# Designing a minibinder for a NUDIX hydrolase

Our target is a NUDIX hydrolase from Rhodobacterales, possibly one domain of a larger protein.

Target sequence: MSLHPIRQVPLSLGTTKKHQPRSQFGAICYRRNKGRVEILLITSRGKGRWILPKGWPIAGSTPARAAAIEAYEEAGVQGRAHPLCLGIYGYKKGDLPCVVALYALEVTEMKRRFPEAGQRKRRWVTPKQAAAMVDSRELGRILERFSPELLPPADRIRLA

The site spans largely hydrophobic strands, flanked by a long N-terminal loop and a helix bearing E138, R141 and R145. We approach it with a 63-residue helical minibinder, and every mutation is in this binder.

Starting binder: NEIFRIIFAELRDYLKSLGSKKLLKRFDKLMDKVRKNDDAFTEEQFEELNDIFYEAIEDYRKQ

Computed backbone of the complex, before any changes:
Amino acid sequence: MSLHPIRQVPLSLGTTKKHQPRSQFGAICYRRNKGRVEILLITSRGKGRWILPKGWPIAGSTPARAAAIEAYEEAGVQGRAHPLCLGIYGYKKGDLPCVVALYALEVTEMKRRFPEAGQRKRRWVTPKQAAAMVDSRELGRILERFSPELLPPADRIRLA
Amino acid sequence: NEIFRIIFAELRDYLKSLGSKKLLKRFDKLMDKVRKNDDAFTEEQFEELNDIFYEAIEDYRKQ
Repeated sequence: MSLHPIRQVPLSLGTTKKHQPRSQFGAICYRRNKGRVEILLITSRGKGRWILPKGWPIAGSTPARAAAIEAYEEAGVQGRAHPLCLGIYGYKKGDLPCVVALYALEVTEMKRRFPEAGQRKRRWVTPKQAAAMVDSRELGRILERFSPELLPPADRIRLA
Repeated sequence: NEIFRIIFAELRDYLKSLGSKKLLKRFDKLMDKVRKNDDAFTEEQFEELNDIFYEAIEDYRKQ
């Protein structure tokens, strides 16, 4: 096996130029249910669009850990965070171009009480259903192709 | 921006470890174009990036 461990460095937040895209980290929260892979989608607070949990970088945290924190805050899930970026998609928040880097979270626990409980709906769906439900074409393509088999072998991952 | 440079360095190292020099060259070529446009991706460039990643994993798993 020639794979090296994937390492993420805790982020030092700097100044972003006015016209450069802003970075966010999102979590592909997944589970296996009766042999089937399912992805957790949540609704956005405003228009109720189906999205993944996501948020801004957190100083002192890795990207994968930042994504896992947002998954807990927005969706009430916890689990094993994987350090590999599985895809990137763009969207606009108003006029601000944003880019979301996606990291897998293997969900081992789902809470009834969590910071944004009651503010968002949560729904477990298949990859194909997820692709049909999200607004971004490129996010849909990423989700449709998602499988735990995309993750590096366990002996090559350092979980954050 | 700094954050994406870190993420893309990690992704590049992962692609390199998968062993496809062809896909690594495609990745580097793509990233040069994105950097010249202030790290802004077009929709086609997002698609190409994600295809490179997907193809590299698929090729590795077939070995």

All structures and binding effects here are a model's predictions, not measurements.

## 1. Y54F

We begin in the binder's third helix, where Y54 rests against the target's R145. In the prediction, Y54F appears to leave binding unchanged, so we keep the starting design. Phenylalanine makes the same contact, suggesting that the hydroxyl adds little.

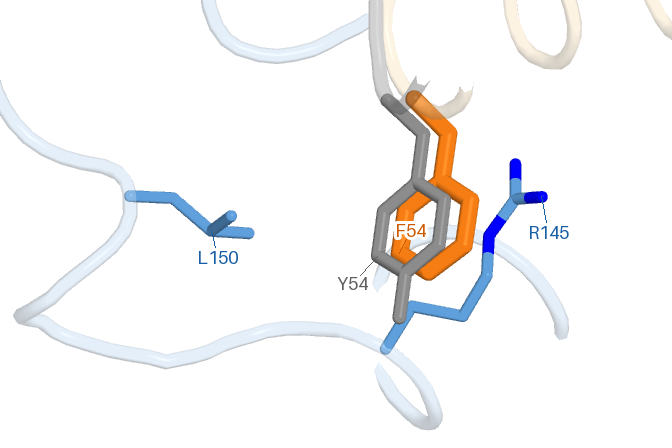
Y54F near target R145 and L150, with the old side chain gray, the new one orange and target residues blue. The close-ups each come from a single predicted structure, whose polar contacts are dashed; the text follows the consensus of the predictions, so the two can differ.

## 2. A40H

The binder is changed by A40H, at a loop alanine that only grazes the target's P21. What follows is a predicted gain in binding, making this the best design so far. Histidine hydrogen-bonds to the backbone of target H19 and packs against P21 and P97. Its ring probably fills space that alanine cannot reach.

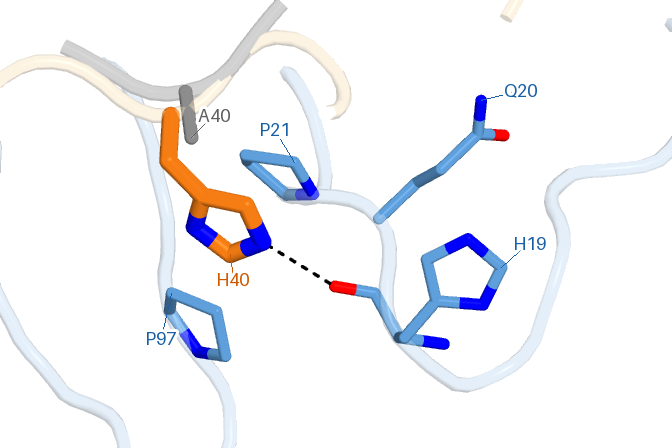
A40H with target H19, Q20, P21 and P97.

## 3. S17D, D51S and Y60F

Binder S17 brushes the target's H4, D51 forms salt bridges with R141 and R145, and Y60 contacts S2 and L3. With S17D, D51S and Y60F, predicted binding resembles that of the best design so far, which we retain. D17 remains peripheral, S51 loses the salt bridges, and F60 shifts to target P152 and R156. Those bridges may be dispensable, or their loss offset.

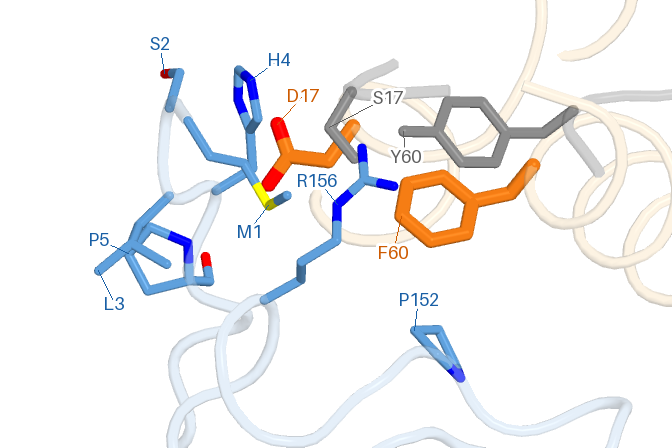
Y60F and S17D near target S2, L3, H4, P5, P152 and R156.

## 4. D39V, F46Y and N50Y

Binder D39 touches the target's P21, and F46 lies across I88, Y89, G90 and V99. Binder N50 hydrogen-bonds to target E138 and the I88 backbone. Due to D39V, F46Y and N50Y, the modelled interaction is severely undermined, and we discard the variant. No reliable bound arrangement emerges, so there are no contacts to read. The tyrosines may crowd a close-fitting surface, but we cannot single out a cause.

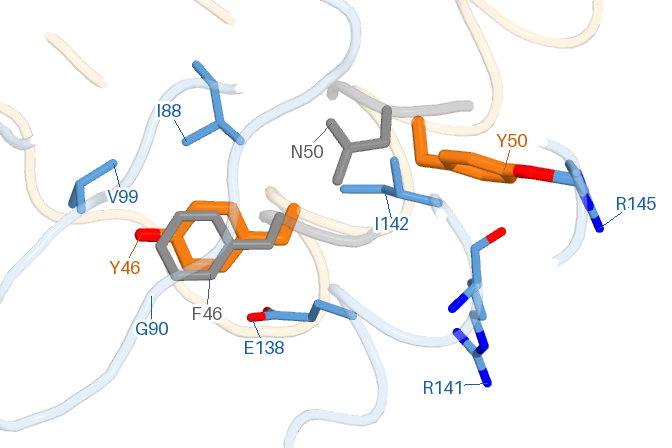
F46Y and N50Y with target I88, G90, V99, E138, I142 and R145.

## 5. F4L

In the binder's first helix, F4 packs against the target's V99. F4L appears to have no effect on predicted binding and is not kept. Leucine also reaches V99, so a nonaromatic hydrophobic side chain seems sufficient.

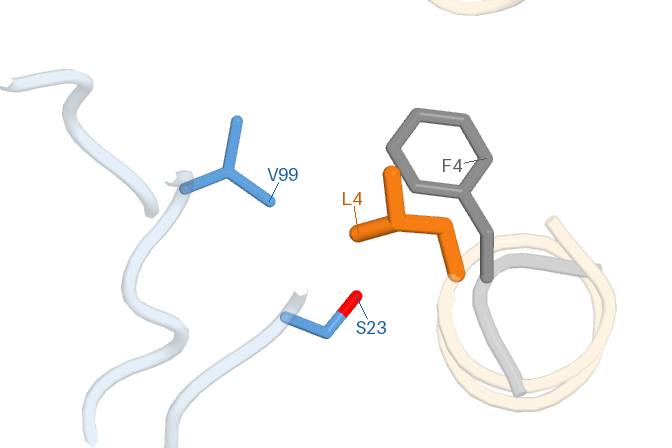
F4L beside target S23 and V99.

## 6. E10A, F46Q and D51L

Now the binder receives E10A, F46Q and D51L. E10 contacts the target's Q8 and the V9 backbone, F46 covers the strands, and D51 pairs with the arginines. The result is a large predicted impairment, and the variant is dropped.

A10 and L51 make only glancing contact. Q46 hydrogen-bonds to the target's G90 backbone and touches E138, but gives up the packing on I88, Y89 and V99. Losing that hydrophobic cover is a plausible cause, though it is not tested alone.

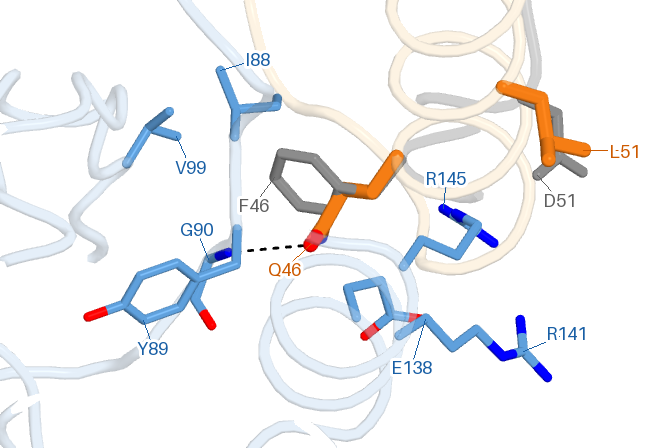
F46Q and D51L with target I88, Y89, G90, V99, E138, R141 and R145.

## 7. Y54F

We revisit Y54F with H40 in place, where binder Y54 touches the target's R145 and L150. Computed binding matches that of the best design so far, which stands. F54 keeps R145 but not L150, so that contact seems to matter little here.

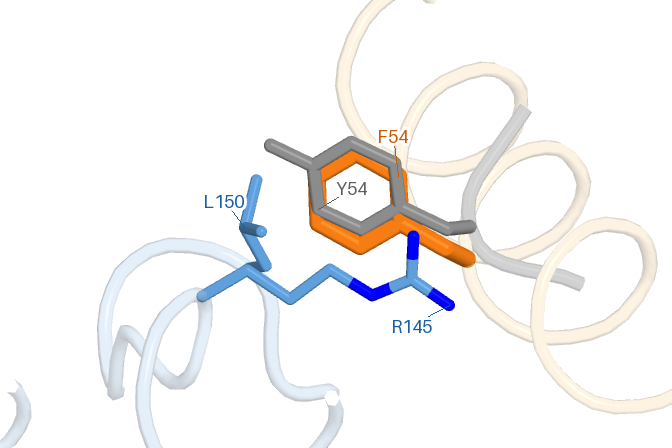
Y54F alongside target R145 and L150.

## 8. I7H, H40Y and R61S

Binder I7 packs on the target's F25, H40 engages H19, P21 and P97, and R61 contacts L150 and the E149 backbone. Under I7H, H40Y and R61S, the predicted interaction is undisturbed, and none is carried forward.

H7 keeps F25 and adds a hydrogen bond to target Y103, while S61 retains only L150. Y40 reproduces the histidine's contacts, suggesting that either polar ring suits this spot.

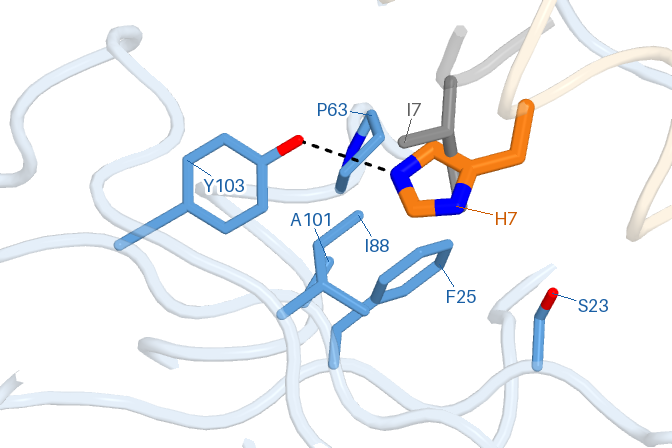
I7H among target S23, F25, I88, A101 and Y103.

## 9. Y60H

Binder Y60 packs on the target's L3 and hydrogen-bonds to the S2 backbone. Y60H appears to make no difference to modelled binding, so tyrosine stays. Histidine preserves the packing without the hydrogen bond, which is therefore probably minor.

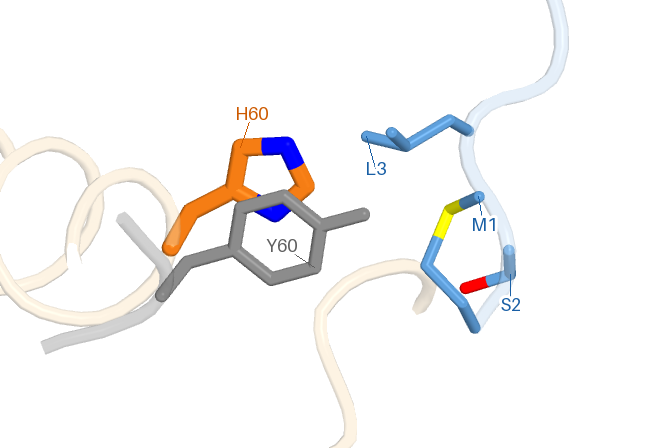
Y60H beside target M1, S2 and L3.

## 10. D39S

The binder is changed by D39S, at the loop residue leaning on the target's P21. We see no net effect on predicted binding and keep aspartate. Serine only skims target Q20 and P21, so neither the charge nor close packing seems essential.

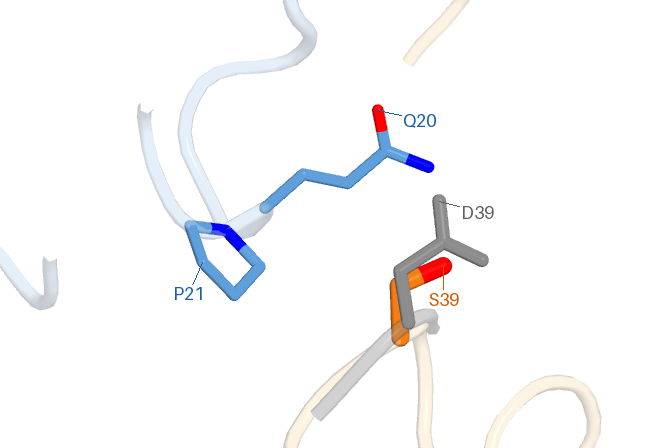
D39S near target Q20 and P21.

## 11. D38M, D39I and Y54W

Binder D38 hydrogen-bonds to the target's H19, D39 touches P21, and Y54 meets R145 and L150. With D38M, D39I and Y54W, predicted binding trails far behind that of the best design so far, and we set the variant aside.

M38 loses steady contact, I39 scarcely reaches P21, and W54 keeps both partners. These contacts do not explain so large a drop. Two hydrophobic replacements might unsettle the binder's loop, or tryptophan might be too bulky.

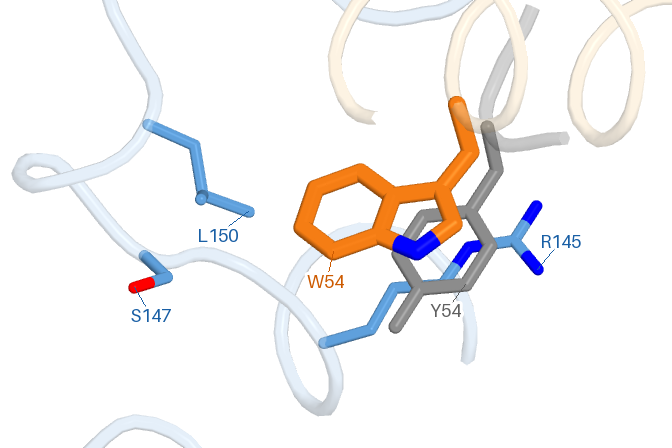
Y54W with target R145, S147 and L150.

## 12. E10T

Binder E10 packs on the target's Q8 and hydrogen-bonds to the V9 backbone. E10T leaves the computed interaction as it was and is not adopted. Threonine makes no lasting target contact, implying that glutamate contributes little overall.

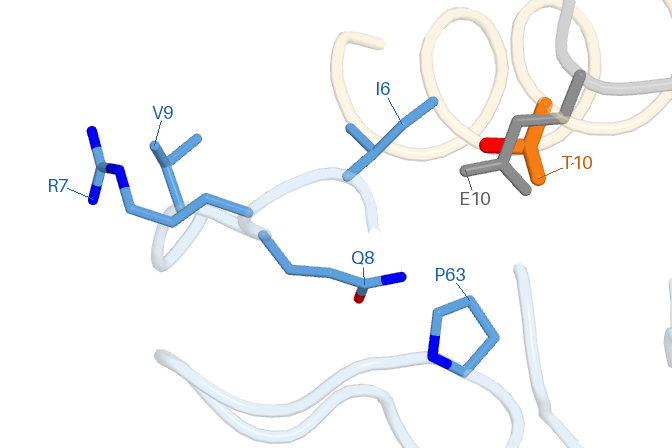
E10T near target I6, R7, Q8 and V9.

## 13. E10T, L11A and D39R

Here E10T is joined by L11A and D39R. Binder E10 contacts the target's Q8 and V9, L11 packs on C85, and D39 touches P21. The combination appears to impair predicted binding, so we leave it behind.

T10 grazes target Q8, A11 loses C85, and R39 hydrogen-bonds to Q20. Since E10T alone is tolerated, suspicion falls on the other two mutations. Shortening leucine could leave a hydrophobic gap, but arginine may also contribute.

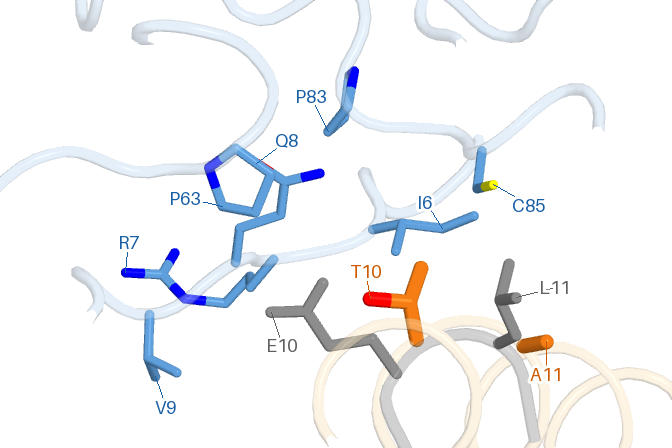
E10T and L11A with target Q8, V9, P83 and C85.

## 14. E10Q, F53L and Y54F

The binder now takes E10Q, F53L and Y54F. E10 contacts the target's Q8 and V9, F53 has no steady partner in this design, and Y54 touches R145 and L150. What follows is enhanced predicted binding, and this becomes the best design so far.

Q10 packs along target I6, R7 and Q8 and hydrogen-bonds to the P83 backbone. Unlike glutamate, its amide can donate a hydrogen bond to a carbonyl. L53 lightly touches target C85, L86 and G87, and F54 keeps R145. Y54F alone is neutral, which points toward E10Q or F53L, but neither is isolated.

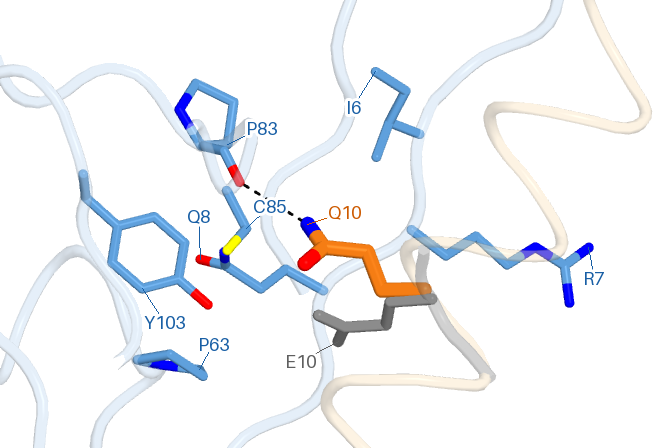
E10Q with target I6, R7, Q8 and P83.

## 15. R35E

R35, in the binder's second helix, makes no steady contact with the target. Predicted binding by the R35E variant is comparable to that of the best design so far, so arginine remains. Glutamate also finds no partner, which likely explains why reversing the charge matters little.

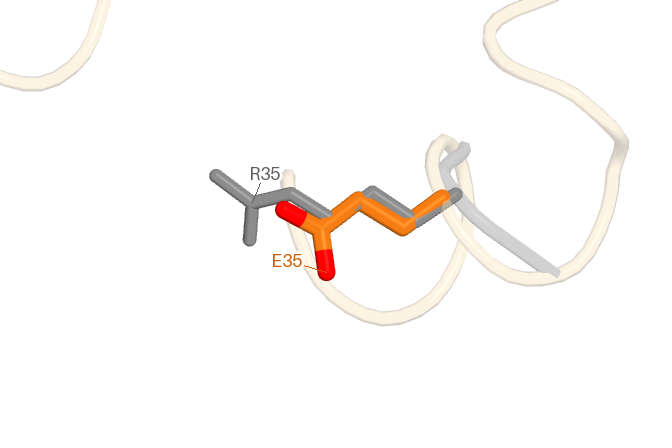
R35E, with no target residue close enough to draw.

## 16. D38N

Binder D38 rests against the target's H19. With D38N, the modelled interaction is undisturbed, and we retain aspartate. The similarly shaped asparagine also packs on H19, so the negative charge seems unnecessary.

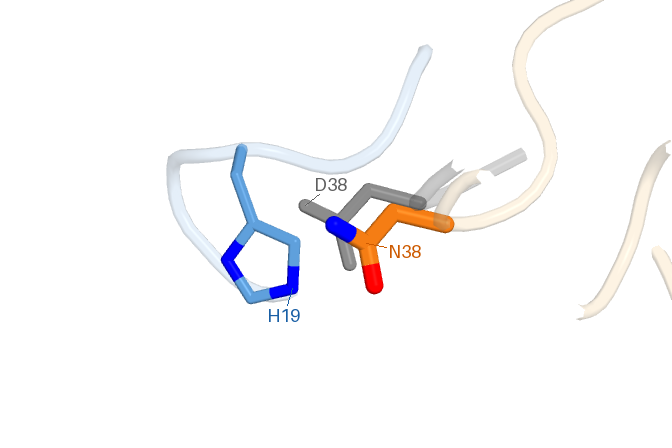
D38N beside target H19.

## What this target asks of a binder

The best design overall carries A40H, E10Q, F53L and Y54F, and is predicted to bind far better than the starting design.

Final binder: NEIFRIIFAQLRDYLKSLGSKKLLKRFDKLMDKVRKNDDHFTEEQFEELNDILFEAIEDYRKQ

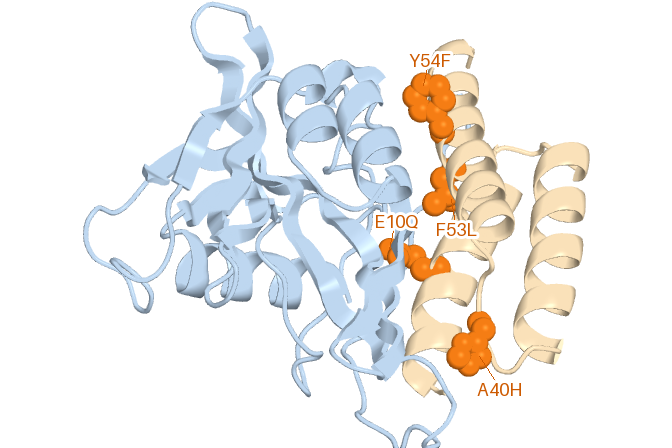
The final complex, with the target pale blue, the binder pale orange and mutated side chains as orange spheres.

The predictions favor hydrophobic cover over the target's strands, supplied by binder I3, F4, I7, F8, L11, F46 and L49, with leucine also acceptable at position 4. Beside that cover, binder N50 hydrogen-bonds to target E138 and the I88 backbone. F46 and N50 look worth preserving, although they are only ever changed alongside other residues.

At the edges, the predictions favor a polar ring at binder position 40, reaching target H19, P21 and P97. They also favor Q10, which bonds to the target's P83 backbone, in combination with L53 and F54. Phenylalanine or tyrosine serves at position 54 against target R145, and binder positions 35 and 60 tolerate the changes tried.

The predictions disfavor combinations that put tyrosines at binder positions 46 and 50, make position 46 polar, shorten L11, or replace D38 and D39 with hydrophobic residues. Each warning comes from several mutations made together, so it marks a risk without assigning blame to one residue.